Side-chain choices for an antibody against a bacterial CRM domain

The target is a bacterial CRM domain-containing protein. Its site combines helical surface with neighbouring loops, and the binder is an antibody Fv.

Target sequence: MPLTKNQTRYLRTLAHSLKPVVIVGQSGITKAVLDEIAGSLEHHELIKIKMHDAEREERSAMIKHVLQVTQAELVQVIGRIGIFYRRGEKARITLP

Starting antibody: VH: QVQLVQSGAEVKKPGASVKVSCKAFGYTFTSYAIHWVRQAPGQGLEWVGWINPSNGDTNYAQKFQGRVTMTRDTSISTAYMELSRLRSDDTAVYYCARNKDLLPVFDIWGQGTMVTVSS VL: DIQMTQSPSSVSASVGDRVTIACRASESIFSLLNWYQQRPGKAPQLLIYAASTLQSGVPSRFSGSGSGTDFTLTINSLQPEDFATYYCQQGNPLPLTFGGGTKLEIK

All structures and binding outcomes here are computed; none is measured. Numbering runs sequentially along each chain, without an antibody scheme. Antibody residues are marked heavy or light, and unmarked residues belong to the target. Each mutant is compared with the parent sequence, the best design up to that point.

1. Light Leu32, in CDR-L1, rests against target His65. What does light L32G do? Result: The mutant comes out far behind in the prediction, and no reliable complex is modelled. Glycine probably removes needed packing and may also loosen the loop.

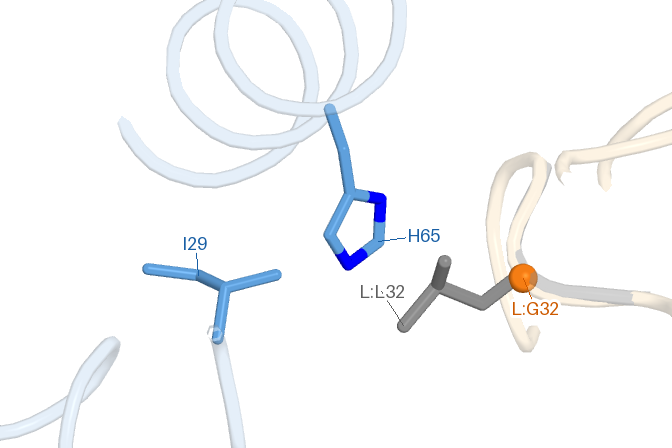
Light L32G is overlaid on the parent's pose near target Ile29 and His65, with the old side chain gray, the new residue orange and target residues blue. Throughout, dashed lines are the polar contacts of just the one model drawn; the text counts only contacts that most of the models share.

2. Heavy Pro104, in CDR-H3, only grazes Ser27 and Ile29. How does heavy P104L fare? Result: It is a poorer predicted binder. Leucine merely brushes those residues and Thr30, so it may sacrifice proline's rigidity for little return.

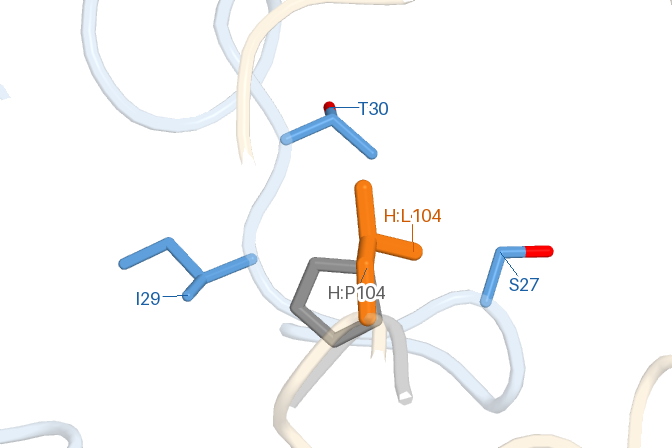
Heavy P104L is shown with target Ser27, Ile29 and Thr30.

3. Light Pro93, in CDR-L3, lies against Lys31. What follows from light P93D? Result: The mutant comes out ahead in the prediction and becomes the parent sequence. Aspartate keeps the contact, although light Asn92 stops packing against Lys31. No salt bridge is modelled, but a negative charge plausibly suits the nearby lysine.

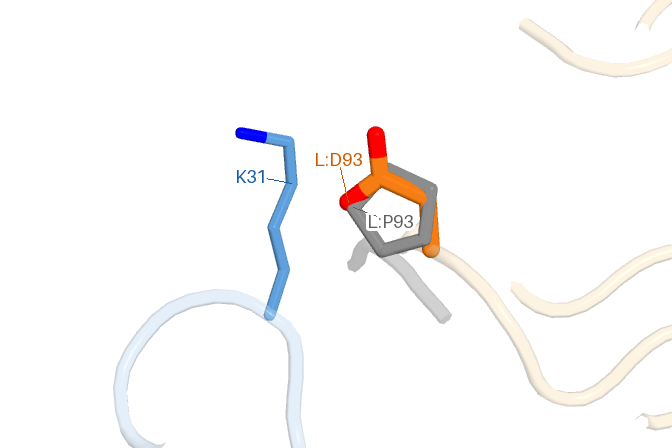
Light P93D is shown with target Lys31.

4. Light Phe30, in CDR-L1, covers His65, Gln68 and Val69 on a target helix. What happens with light F30R? Result: Predicted binding is far poorer, with no dependable placement of the antibody. This patch probably prefers a nonpolar ring to a flexible, charged side chain.

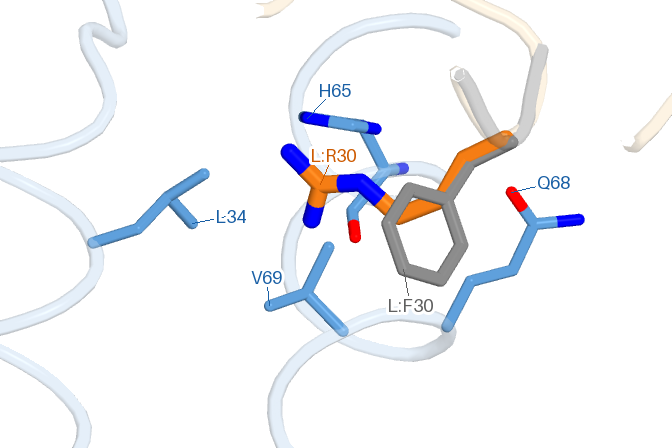
Light F30R is overlaid on the parent's pose near target Leu34, His65, Gln68 and Val69.

5. Heavy Lys100, in CDR-H3, lies along Glu58 and forms a salt bridge with it. How does heavy K100L compare? Result: It falls behind in the prediction. Leucine still touches Glu58 but cannot pair with its charge, the likely cause of the drop.

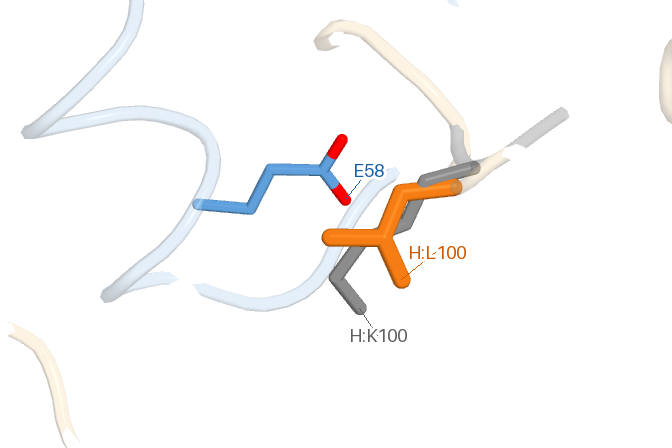
Heavy K100L is shown with target Glu58.

6. Heavy Tyr32, in CDR-H1, hydrogen-bonds through its backbone to Gln26. What is the effect of heavy Y32R? Result: The mutant is a poorer predicted binder. Arginine hardly reaches Gln26, and heavy Lys100 shifts its salt bridge from Glu58 to Glu55. Either change could be responsible.

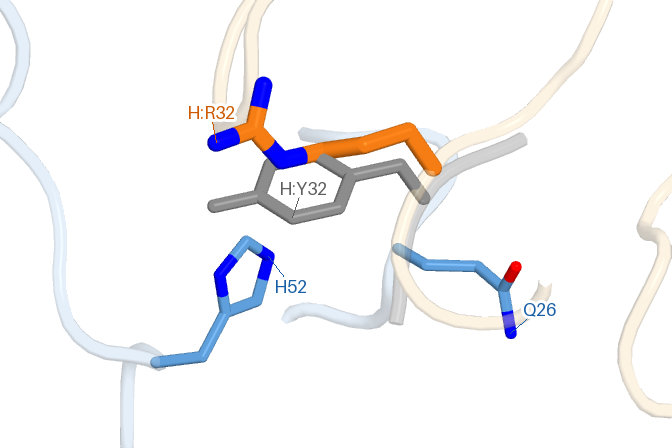
Heavy Y32R is shown with target Gln26 and His52.

7. Heavy Asp101, in CDR-H3, touches Ala54 and makes a backbone hydrogen bond to Glu58, whose negative charge is close to its own. What does heavy D101Y do? Result: It comes out far behind in the prediction. Tyrosine keeps those contacts and adds His52, but the heavy Lys100 salt bridge to Glu58 disappears, as do the heavy Asn52 bond to Gln26 and light Asp93 packing against Lys31. The bulky ring may unsettle the interface, outweighing any relief from repulsion.

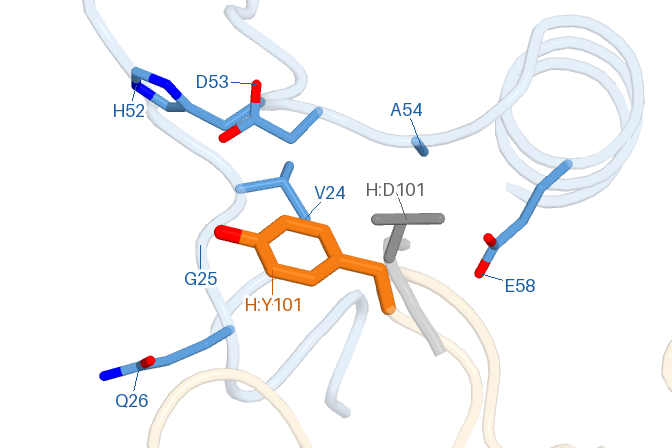
Heavy D101Y is shown with target residues including His52, Ala54 and Glu58.

8. Light Asp93 sits against Lys31. Where does light D93Y rank? Result: The prediction puts it behind the parent sequence. Tyrosine also touches Lys31, and heavy Ala33 and heavy Asn99 gain bonds to Gln26. These gains apparently fail to offset losing the negative charge.

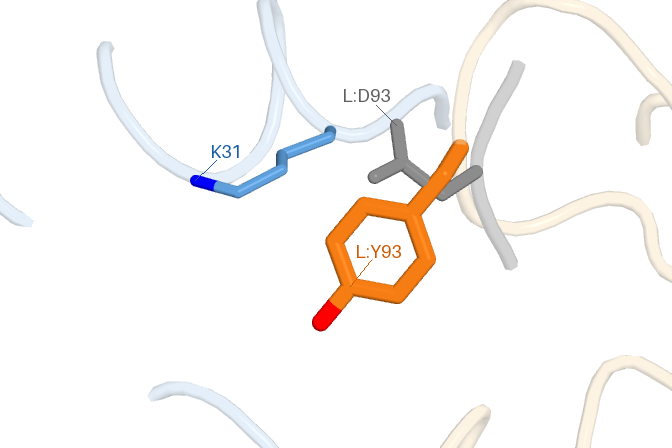
Light D93Y is shown with target Lys31.

9. Heavy Lys100 pairs with Glu58, while light Thr53, in CDR-L2, touches Glu57. What do heavy K100R and light T53N do together? Result: Predicted binding is about level, and neither edit is kept. Arginine bridges to both Glu55 and Glu58, while asparagine only skims Glu57 and Ala61. Either positive side chain seems acceptable, though the edits could be cancelling each other.

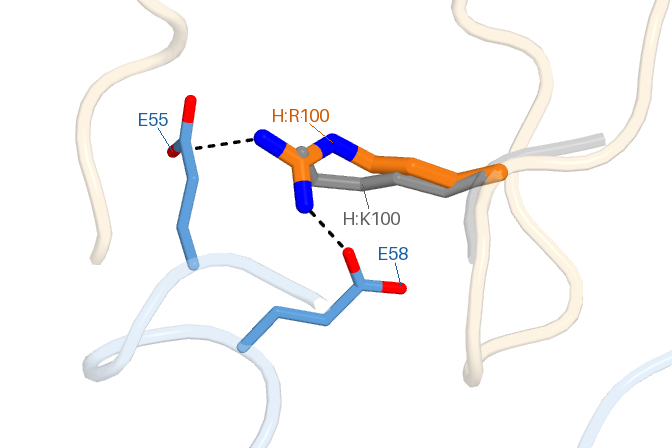
Heavy K100R is shown with target Glu55 and Glu58.

10. Light Asn92, in CDR-L3, has only marginal contact with Lys31 and His65. How does light N92Y fare? Result: It is a far better predicted binder and becomes the parent sequence. Tyrosine packs against Lys31, Leu34 and His65, and its backbone hydrogen-bonds to that of Lys31. Heavy-chain contacts around Gln26 also rearrange. The ring probably fills space that asparagine leaves open.

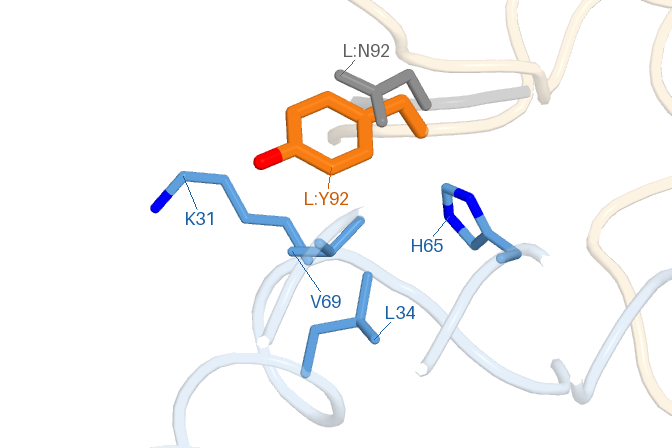
Light N92Y is shown with target Lys31, Leu34, His65 and Val69.

11. Heavy Thr30, in CDR-H1, makes a backbone hydrogen bond to Gln26. What comes of heavy T30V? Result: The prediction is essentially unchanged, so the parent sequence stays. Valine makes the same bond, suggesting that the threonine hydroxyl matters little.

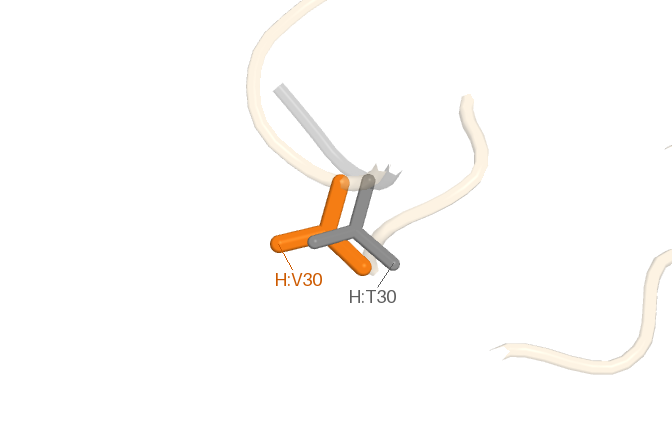
Heavy T30V is shown with no target residue near enough to draw.

12. Heavy Pro53, in CDR-H2, grazes Gln26, and light Ser31, in CDR-L1, hydrogen-bonds to Gln68. What happens with heavy P53T plus light S31L? Result: The pair comes out ahead in the prediction, and both edits enter the parent sequence. Threonine bonds to Gln26 through backbone and side chain. Leucine lies against Lys64, His65 and Gln68, with a backbone bond to His65, while light Tyr92 loses its His65 packing. Either edit, or both, could supply the gain.

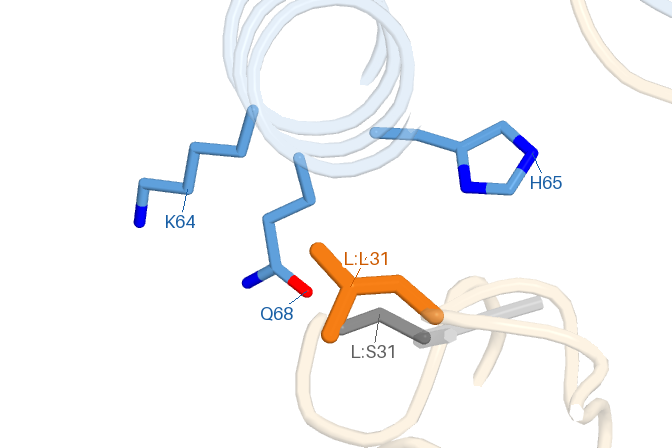
Light S31L is shown with target Lys64, His65 and Gln68.

13. Heavy Leu103, in CDR-H3, touches Glu58 and Met62 and makes a backbone bond to Glu58; light Phe30 covers His65 and Val69. How does heavy L103R with light F30R compare? Result: This is a far poorer predicted binder, without a trustworthy modelled complex. Light F30R alone does similar damage in mutant 4, so the effect of heavy L103R is unresolved.

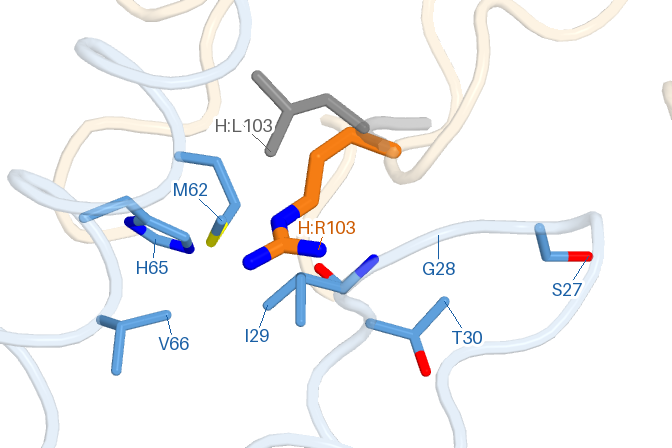
Heavy L103R is overlaid on the parent's pose near target residues including Ile29, Met62 and His65.

14. Light Leu31 spans Lys64, His65 and Gln68. What does light L31N do? Result: The mutant comes out behind in the prediction. Asparagine hydrogen-bonds to His65 but loses leucine's packing, although light Tyr92 regains His65. Nonpolar coverage seems more useful here than a small polar group, consistent with mutant 12.

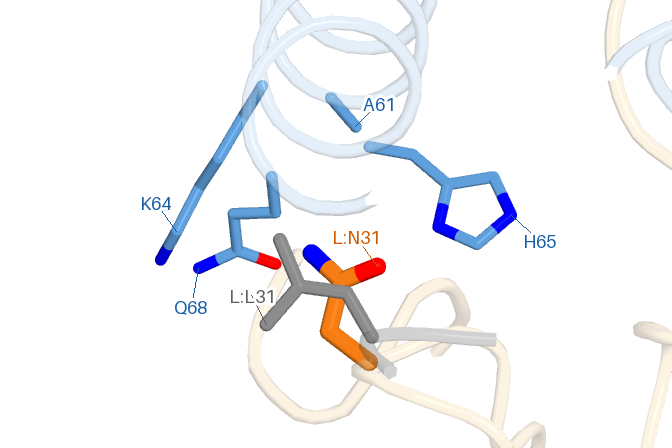
Light L31N is shown with target Ala61, Lys64, His65 and Gln68.

15. Heavy Thr53 bonds to Gln26, and light Tyr92 rests on Lys31 and Leu34. What follows from heavy T53Q with light Y92F? Result: The prediction is roughly a tie, and neither edit is carried forward. Glutamine keeps only the backbone bond to Gln26; phenylalanine retains tyrosine's contacts and adds His65. Both hydroxyls look dispensable, unless opposing effects cancel.

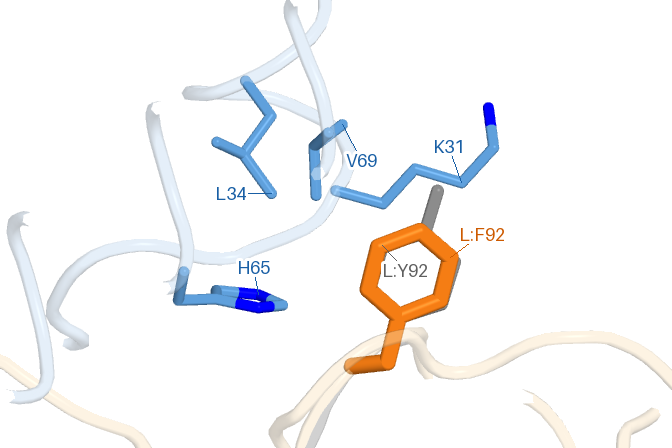
Light Y92F is shown with target Lys31, Leu34, His65 and Val69.

16. Heavy Thr53 bonds to Gln26, while heavy Asn99, in CDR-H3, bonds to the Gln26 backbone and touches Ser27. How do heavy T53S and heavy N99D fare together? Result: They come out far behind in the prediction. Serine preserves threonine's bonds, but aspartate scarcely contacts Gln26 or Ser27. Losing asparagine's hydrogen-bond donor is the likelier cause, although neither edit is tested alone.

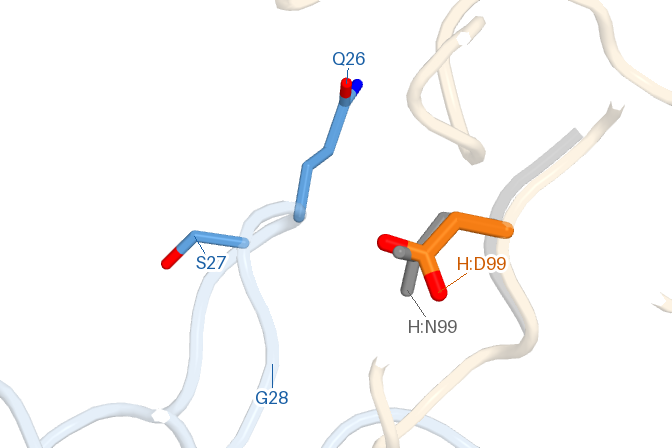
Heavy N99D is shown with target Gln26, Ser27 and Gly28.

The best design overall is mutant 12, which carries heavy P53T, light S31L, light N92Y and light P93D. It is a far better predicted binder than the start, and its interface is modelled with confidence.

Final antibody: VH: QVQLVQSGAEVKKPGASVKVSCKAFGYTFTSYAIHWVRQAPGQGLEWVGWINTSNGDTNYAQKFQGRVTMTRDTSISTAYMELSRLRSDDTAVYYCARNKDLLPVFDIWGQGTMVTVSS VL: DIQMTQSPSSVSASVGDRVTIACRASESIFLLLNWYQQRPGKAPQLLIYAASTLQSGVPSRFSGSGSGTDFTLTINSLQPEDFATYYCQQGYDLPLTFGGGTKLEIK

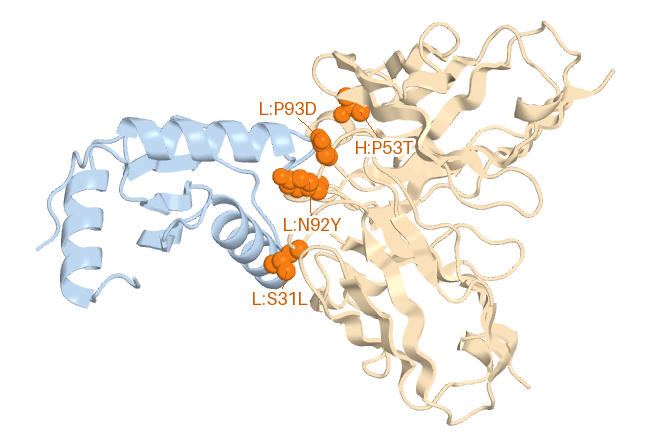
The whole final complex shows the target in pale blue, the antibody in pale orange and side chains that differ from the start as orange spheres.

On the light chain, the predictions favor nonpolar coverage of the target's helices: phenylalanine at light 30 and leucines at light 31 and 32 around His65, plus an aromatic ring at light 92 against Lys31 and Leu34. Beside Lys31, they prefer aspartate at light 93.

On the heavy chain, they favor a positive charge at heavy 100 for Glu58, and keeping heavy Tyr32, heavy Asp101, heavy Pro104 and probably heavy Asn99. Heavy Leu102 and heavy Leu103 pack around Glu58 and Met62, though neither is varied alone. Heavy 30 and probably heavy 53, which reach Gln26 through their backbones, allow more choice.

The predictions argue against arginine at light 30, glycine at light 32, a bulky ring at heavy 101 and, less certainly, an acid at heavy 99.